# Design review: a minibinder against 4-hydroxy-4-methyl-2-oxoglutarate aldolase

Target sequence, 4-hydroxy-4-methyl-2-oxoglutarate aldolase from Pentapetalae: MAFLATAEVCDTNTALLGSGDLRVLPPIFQMYGQSRAFSGPISTVKVFEDNVLVRELLETRGEGRVLVIDGGGSMRCALVGGNLGQLAQNMGWAGIVINGCIRDVDEINGCDIGVRALASHPMKSNKRGHGDKHVPINIAGTLIGEGEWLYADSDGILISTSELSI

Starting binder, 89 residues: SSKEEIVESVREAYKEIRREKVQNAYEELRDDYKELREEAEENGGDDDALDELEDEYMDAKEDLRSAVNALDEAFNKALDKFAKELEAQ

Co-folded model of the target and the binder:
């Protein structure tokens, strides 16, 4: 399948950039996972230092979706580790984008998915089950809604209100 | 070569079947856990009983993950042997 380069998408869609229907996430993410490039429809989750809802979503069929996790930017624990990385791969998610941290980096880098996170952190998160699934979220000043589309490669991450033409 | 195409075709067929089977297995495990948890809650299960049930679920998921990894390893070994036999023809 041909992949859309994010730089080319930006060059050829200046009207969408101007209207706000295409947005570029700030360059605050590190790249993890085997897939340097990935794309798909977005499912959102908003949590704070608690990964129960993240696990619940990844336990469903991904069907090529990208899970976008608003972890509030916390750098005090990891929301996704090796087990959840393998679960995402096995359940057919295209990738995970985390406003927060991961752990088990070597194991995650062996997974056939794309992962973006602020950094790694060796401590696990809480298991209290707080948060909200499928809600609008804010990632570093960018508003992201359930069902929007994400396109990522080595240059960055784009959010589009609808699927781009391929 | 047509031999390389045959090997790749077998690999792709395995990936498709594996993906569906593995996803079904995870879904069945999750659905079974949800049902058992609901029954335990209806029957007055305490926090210790619910924690035990969740621990069993997490253990079963780990077993499933290990089984999937073992299946992939066994398939790759069998495919390598198949490819070598095909080259020898």
């Amino acid at each position: 399948m041909a992949f859309l380069a994010t730089a080319e998408v930006c060059d050829t869609n200046t009207a969408l950039l101007g209207s706000g229907d295409l947005r570029v996430l700030p360059p605050i993410f590190q790249m993890y996972g085997q897939s340097r490039a990935f794309s798909g429809p977005i499912s959102t989750v908003k949590v704070f230092e608690d990964n129960v809802l993240v696990r619940e979503l990844l336990e469903t069929r991904g069907e090529g979706r990208v899970l976008v996790i608003d972890g509030g930017g916390s750098m005090r624990c990891a929301l996704v580790g090796g087990n959840l990385g393998q679960l995402a791969q096995n359940m057919g998610w295209a990738g995970i984008v985390i406003n927060g941290c991961i752990r088990d980096v070597d194991e995650i880098n062996g997974c056939d998915i794309g992962v973006r996170a602020l950094a790694s952190h060796p401590m696990k998160s809480n298991k209290r089950g707080h948060g909200d699934k499928h809600v609008p979220i804010n990632i570093a000043g960018t508003l992201i809604g359930e069902g929007e589309w994400l396109y990522a490669d080595s240059d960055g991450i784009l959010i589009s209100t609808s699927e781009l033409s391929i | 070569s047509s031999k390389e195409e045959i090997v790749e075709s077998v690999r792709e067929a395995y990936k498709e079947i594996r993906r569906e089977k593995v996803q079904n297995a995870y879904e069945e495990l999750r659905d079974d856990y949800k049902e058992l948890r609901e029954e335990a809650e209806e029957n007055g299960g305490d926090d210790d009983a619910l924690d035990e049930l969740e621990d069993e679920y997490m253990d079963a998921k780990e077993d499933l993950r290990s089984a999937v990894n073992a299946l992939d390893e066994a398939f790759n070994k069998a495919l390598d042997k198949f490819a070598k036999e095909l080259e020898a023809q």

The target's site combined helical residues (Val52, Arg55, Glu59, Asn83, Gln86, Leu87, Asn90 and Met91) with loop residues (Thr60, Arg61, Gly92, Lys127 and Arg128). The binder's first helix faced Arg61, Leu87, Asn90 and Met91, and its second faced Arg55, Glu59, Asn83 and Gln86. All structures and outcomes were computed, and none was tested by experiment.

## Trial 1: R65A

Binder Arg65, in the second helix, hydrogen-bonded to target Asn83 and Gln86 and formed a salt bridge with target Glu107. Swapping in alanine was predicted to make a far stronger binder, and this variant became the parent sequence, the base for further trials.

Ala65 kept only the packing against target Gln86, while binder Gln23 gained a hydrogen bond to the backbone of target Met91. Despite its polar contacts, the long arginine may have kept the helices from settling onto the site.

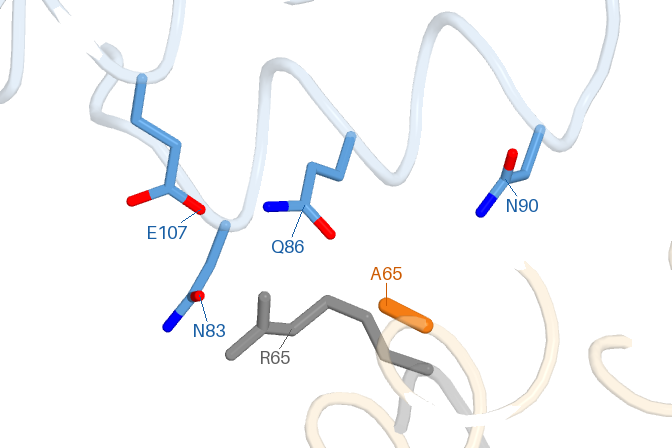
R65A near target Asn83, Gln86 and Glu107, with the old side chain gray, the new one orange and target residues blue. In every panel, a dashed line is a polar contact in that particular model; a bond that most other predictions lack is treated as absent in the text.

## Trial 2: K61H

Binder Lys61, in the second helix, paired with target Glu59 but lay near the positive target Arg55. Taken on its own, K61H appeared to favor binding in the model, and it was carried forward.

His61 rested against target Leu87, and binder Tyr57 shifted its packing from target Glu59 to Arg55. Histidine is mostly uncharged, so relief from repulsion probably outweighed the lost salt bridge.

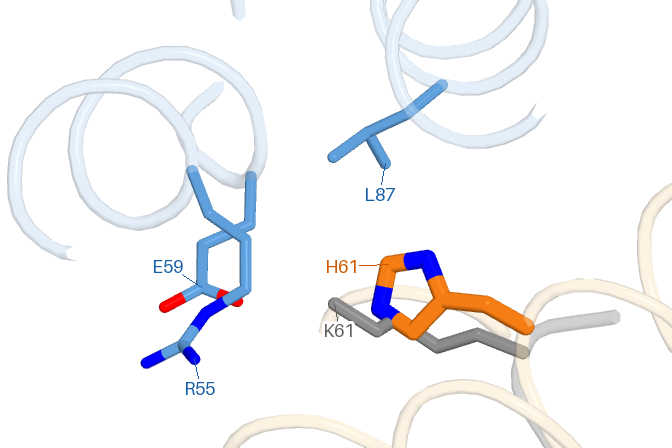
K61H with target Arg55, Glu59 and Leu87.

## Trial 3: Q23K, N24G and M58L

In the binder's first helix, Gln23 and Asn24 hydrogen-bonded to target Arg61, and Gln23 also to the Met91 backbone. Binder Met58, in the second, lay against target Arg55 and Asn83. Calculations indicated that the three mutations strongly disfavored complex formation, and they were dropped.

Those hydrogen bonds vanished, Lys23 put a positive charge beside target Arg61, and Leu58 lost contact with Asn83. Repulsion was a plausible cause, as was glycine's tendency to loosen helices, but no mutation was isolated.

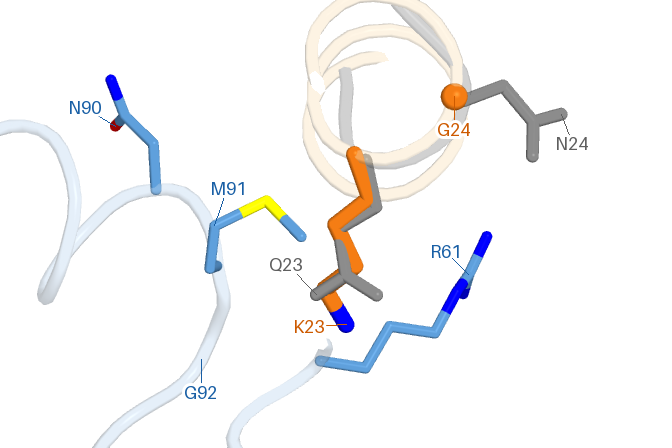
Q23K and N24G with target Arg61, Asn90 and Met91.

## Trial 4: A78S

Binder Ala78, in the second helix, had no lasting contact with the target. The A78S form was predicted to grip about as tightly as the parent sequence and was not kept. Ser78 also stayed clear of the interface.

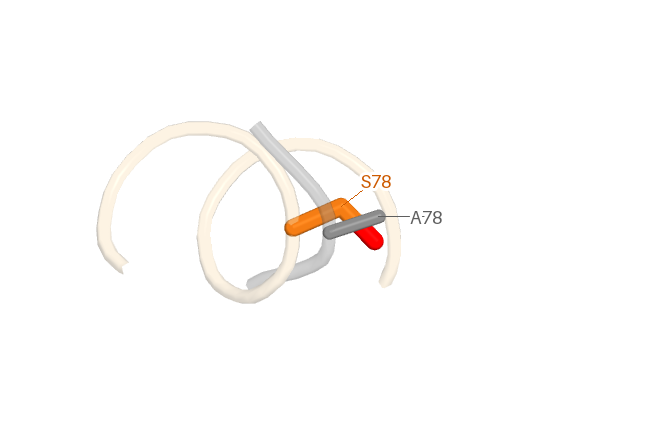
A78S, with no target residue near enough to draw.

## Trial 5: V22T, E27K and Y33L

Along the binder's first helix, Val22 touched target Asn90, Glu27 formed a salt bridge with target Arg61, and Tyr33 grazed target Arg55. Swapping in the three mutations left a far weaker predicted binder, so the parent sequence stood.

Thr22 still met Asn90 and Leu33 packed against Arg55, but Lys27 disengaged, and binder Arg37 came near the like charge of Arg55. Reversing the charge at position 27 was a likely cost, though this trial could not separate it from the rest.

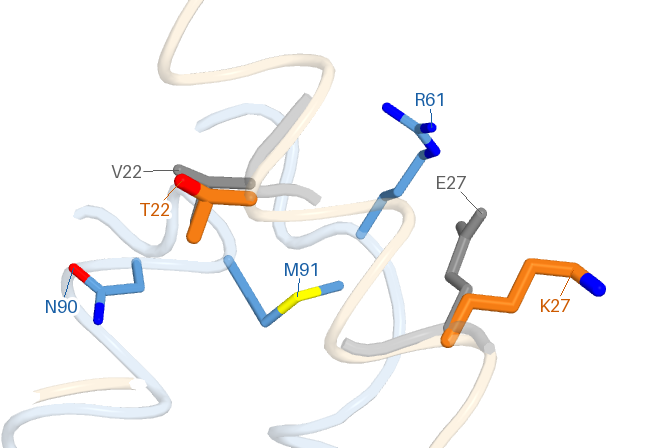
V22T and E27K with target Arg61, Asn90 and Met91.

## Trial 6: R18K, E20D and Q23M

In the first helix, binder Arg18 brushed target Asn90, Glu20 paired with target Arg61, and Gln23 engaged target Arg61 and Met91. Taken together, the mutations appeared binding-neutral in the model and were not adopted.

Lys18 made no lasting contact, Asp20 kept the salt bridge, and Met23 kept the packing without the hydrogen bonds. Those bonds may therefore have been dispensable.

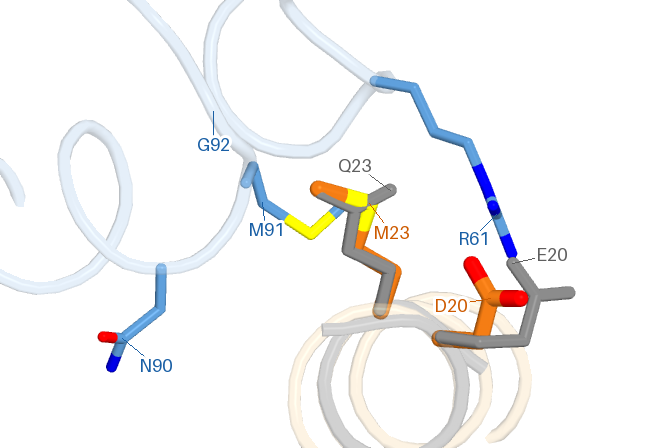
Q23M and E20D with target Arg61, Asn90 and Met91.

## Trial 7: E27Q

Binder Glu27 lay against target Arg61 and paired with its charge. Calculations indicated that E27Q strongly disfavored complex formation, and glutamate stayed.

Gln27 still hydrogen-bonded to Arg61, while binder Arg30 traded its hydrogen bond to the backbone of target Glu59 for a salt bridge. Because glutamine is nearly the same shape as glutamate, the negative charge was probably what mattered.

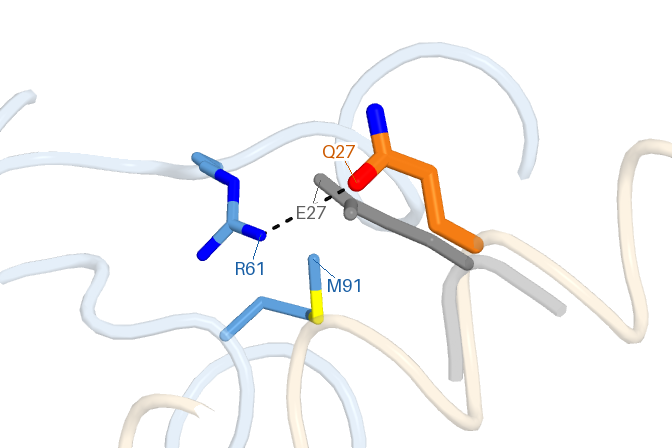
E27Q with target Arg61 and Met91.

## Trial 8: E62Q

Binder Glu62, in the second helix, rested on target Asn83. The E62Q form was expected to hold the target about as tightly, and the parent sequence was retained. Gln62 only skimmed Asn83, suggesting that neither the charge nor that packing contributed much.

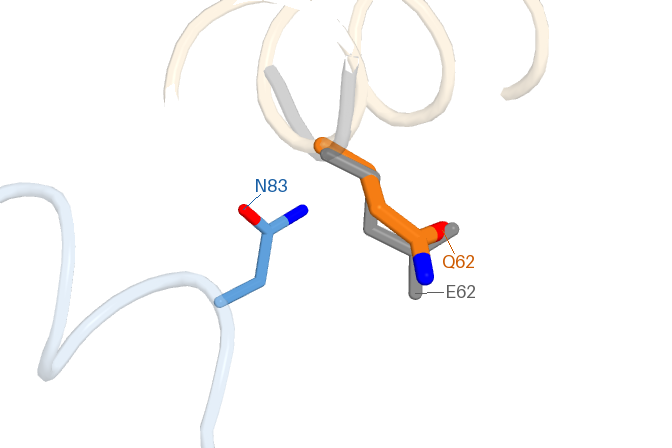
E62Q with target Asn83.

## Trial 9: E54F

Binder Glu54, in the second helix, formed a salt bridge with target Arg55. Swapping in phenylalanine was predicted to weaken the binder, and the mutation was discarded.

Phe54 found no stable partner, and binder Tyr57 moved its packing from target Arg55 to Glu59. The ring apparently offered nothing to replace the charge pair.

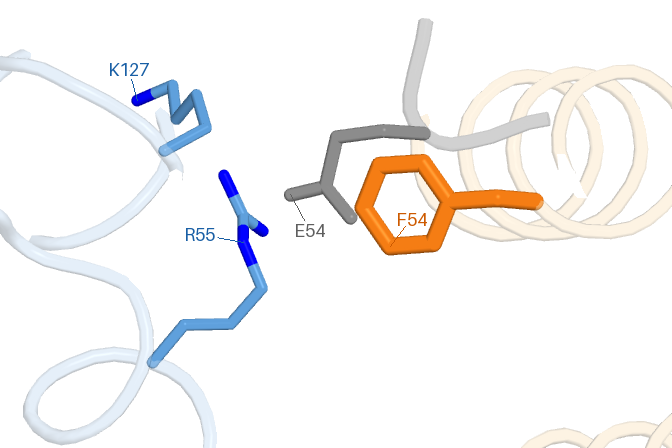
E54F with target Arg55 and Lys127.

## Trial 10: A65R

Binder Ala65 sat against target Gln86. Taken on its own, the return to arginine appeared to disfavor predicted binding strongly, so alanine remained.

Arg65 recovered its bonds to target Asn83, Gln86 and Glu107, but binder Tyr26 lost its hydrogen bond to target Asn90, and binder Arg30 its bond to the Glu59 backbone. As in the first trial, a bulky residue here seemed to gain local contacts at the first helix's expense.

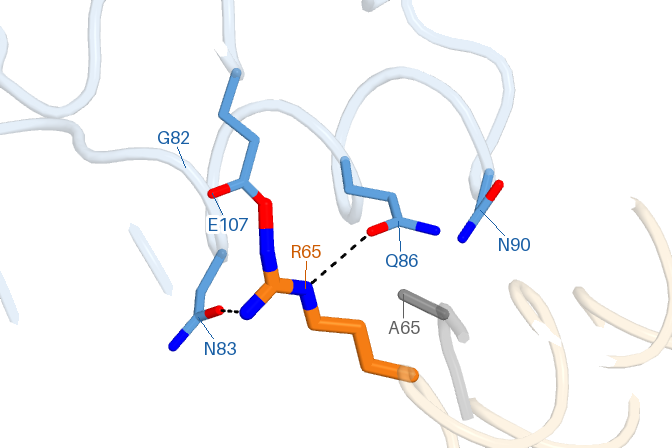
A65R with target Asn83, Gln86, Asn90 and Glu107.

## Trial 11: R30K

Binder Arg30, in the first helix, leaned on target Glu59 and hydrogen-bonded to its backbone. Calculations indicated that R30K was roughly neutral toward complex formation, and it was not kept. Lys30 retained only the packing, so the hydrogen bond seemed to matter little.

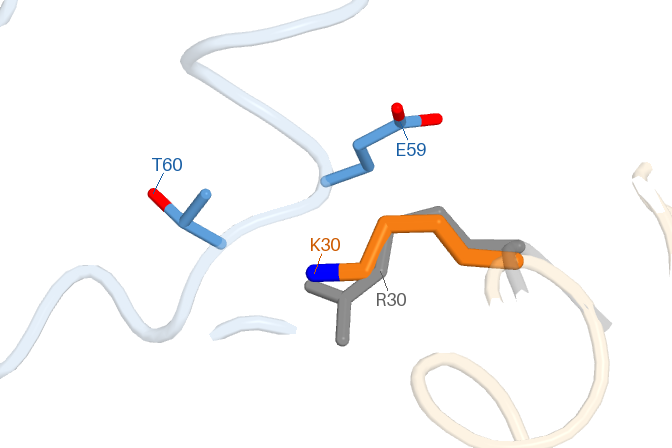
R30K with target Glu59 and Thr60.

## Trial 12: Y26S, Y57W and E62S

Binder Tyr26, in the first helix, covered target Leu87, Asn90 and Met91 and hydrogen-bonded to Asn90. In the second, Tyr57 engaged target Arg55 and Glu59, and Glu62 touched target Asn83. The triple mutant was predicted to grip far less tightly and was dropped.

Ser26 reached only Met91, Ser62 scarcely met Asn83, and binder Glu27 lost its packing against target Arg61. Trp57 kept the old contacts and added packing against Glu59 and Leu87. Removing the ring from the hydrophobic patch at position 26 was the likeliest cause, although it was not tested alone.

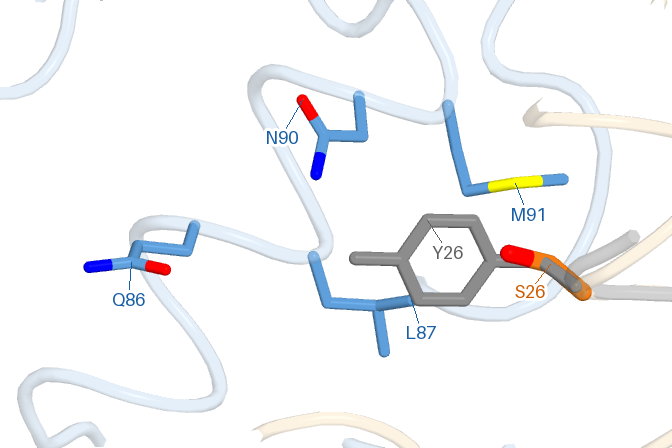
Y26S with target Gln86, Leu87, Asn90 and Met91.

## Trial 13: E39K

Binder Glu39, in the first helix, had no persistent target contact. Swapping in lysine left an about equally good predicted binder, and the parent sequence stood. Lys39 also lacked a partner, which probably explained why this charge reversal was tolerated despite small shifts elsewhere.

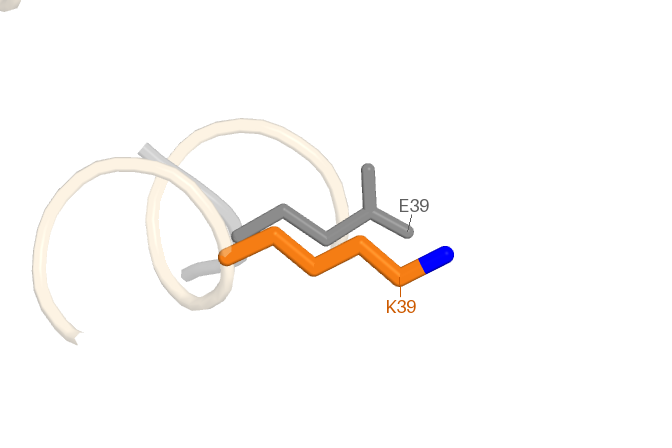
E39K, with no target residue near enough to draw.

## Trial 14: E20Y, E62D and A65I

Binder Glu20 paired with target Arg61, while binder Glu62 and Ala65 rested on target Asn83 and Gln86, respectively. Taken together, the mutations appeared to disfavor binding in the model and were rejected.

Tyr20 only grazed Arg61, Asp62 hardly reached Asn83, and Ile65 packed against Asn83 and Gln86. The lost salt bridge or the added bulk at position 65 could each have been responsible.

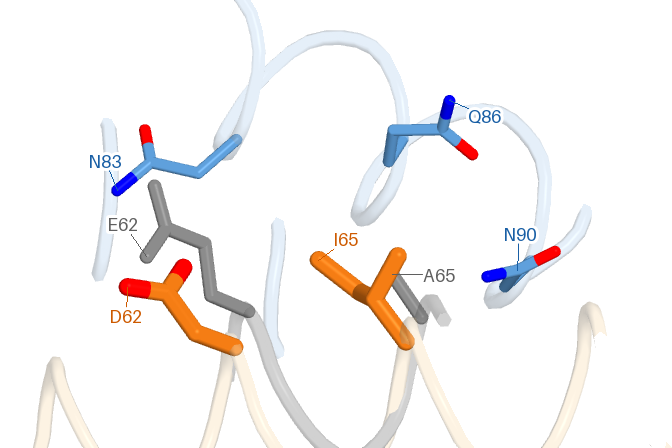
A65I and E62D with target Asn83, Gln86 and Asn90.

## Trial 15: M58Y

Binder Met58 packed against target Arg55 and Asn83, with a backbone hydrogen bond to the latter. Calculations indicated that M58Y was about neutral toward complex formation, so methionine stayed.

Tyr58 kept the backbone bond and lay against target Arg55 and Lys127. The larger side chain seemed simply to exchange one packing partner for another.

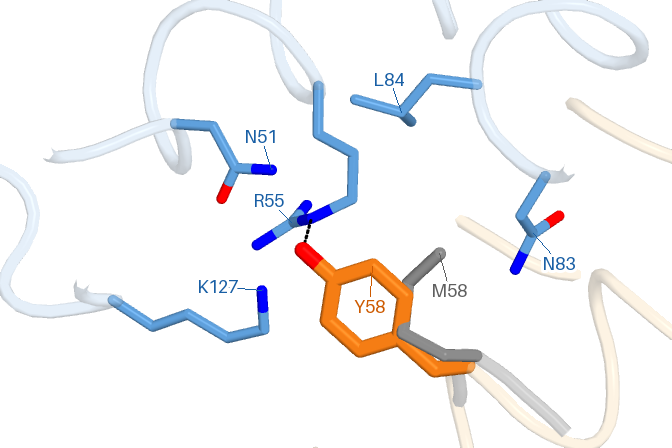
M58Y with target Arg55, Asn83 and Lys127.

## Trial 16: G45A, M58E and H61Q

Binder Gly45 lay in a loop off the interface, Met58 touched target Arg55 and Asn83, and His61 touched target Leu87. The triple mutant was predicted to grip more tightly and became the parent sequence.

Glu58 formed salt bridges with target Arg55 and Lys127, Gln61 hydrogen-bonded to target Glu59, and Ala45 remained out of contact. Binder Tyr57 gained packing against Glu59, while binder Val22 left target Asn90. Better charge and polar matching along the second helix probably helped, but no single mutation could be credited.

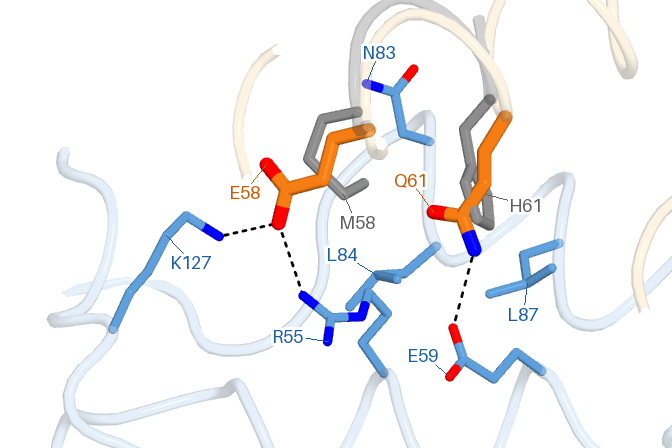
M58E and H61Q with target Arg55, Glu59, Leu87 and Lys127.

## Trial 17: E20D, D47A and N69H

Binder Glu20 paired with target Arg61. In the second helix, Asp47 paired with target Arg128, and Asn69 hydrogen-bonded to target Gln86. Swapping in the three mutations left predicted binding about the same, and they were not adopted.

Asp20 preserved its salt bridge, whereas Ala47 and His69 lost their partners. Those contacts, toward either end of the helix's binding face, appeared expendable.

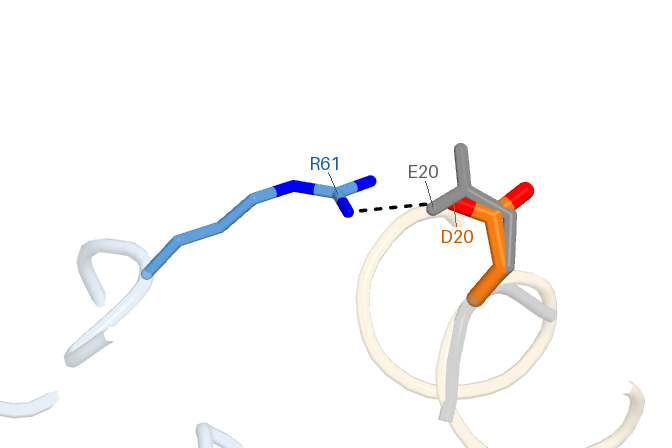
E20D with target Arg61.

## Trial 18: Y57L

Binder Tyr57 packed against target Arg55 and Glu59 and hydrogen-bonded to Glu59. Taken on its own, Y57L appeared to disfavor binding in the model, and tyrosine was kept.

Leu57 touched only Arg55, and binder Glu58 lost its salbridge to that residue, although binder Glu54 gained packing against target Val52 and Lys127. Leucine probably lacked the reach and the hydrogen-bond donor needed to engage Glu59.

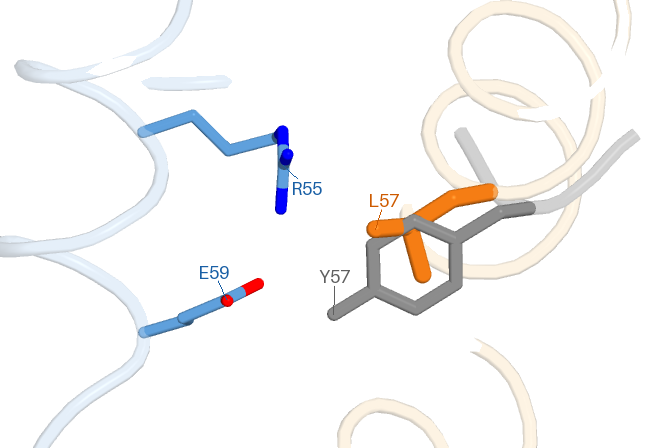
Y57L with target Arg55 and Glu59.

## The final design: G45A, M58E, K61Q and R65A

The best design came from trial 16. It was predicted to bind far better than the start, and its interface was modelled with confidence.

Final sequence: SSKEEIVESVREAYKEIRREKVQNAYEELRDDYKELREEAEENGADDDALDELEDEYEDAQEDLASAVNALDEAFNKALDKFAKELEAQ

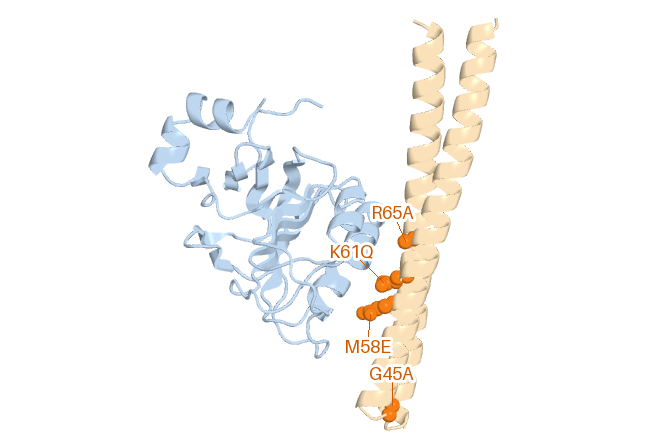
The final complex, with the target pale blue, the binder pale orange and side chains that differ from the start as orange spheres.

## What the target wanted from a binder

On the binder's first helix, the predictions favored negative charge facing target Arg61. Glu27 was the clearest case, since even glutamine was far worse, while position 20 accepted either acid. Position 23 tolerated glutamine or methionine. Tyr26 over target Leu87 and Met91 looked worth keeping, on the evidence of a combined trial.

On the second helix, they favored Glu54 against target Arg55, Tyr57 spanning target Arg55 and Glu59, and a small alanine at position 65 beside target Gln86. Binder position 61 did better with histidine than lysine, and the best design combined Gln61 with Glu58, which paired with target Arg55 and Lys127. Binder positions 18, 30, 39, 47, 62, 69 and 78 each tolerated a substitution.

The predictions argued against arginine at binder position 65, phenylalanine at 54, leucine at 57, and positive charges close to target Arg55 or Arg61. Extra local contacts were no guarantee of better predicted binding, as Arg65 showed.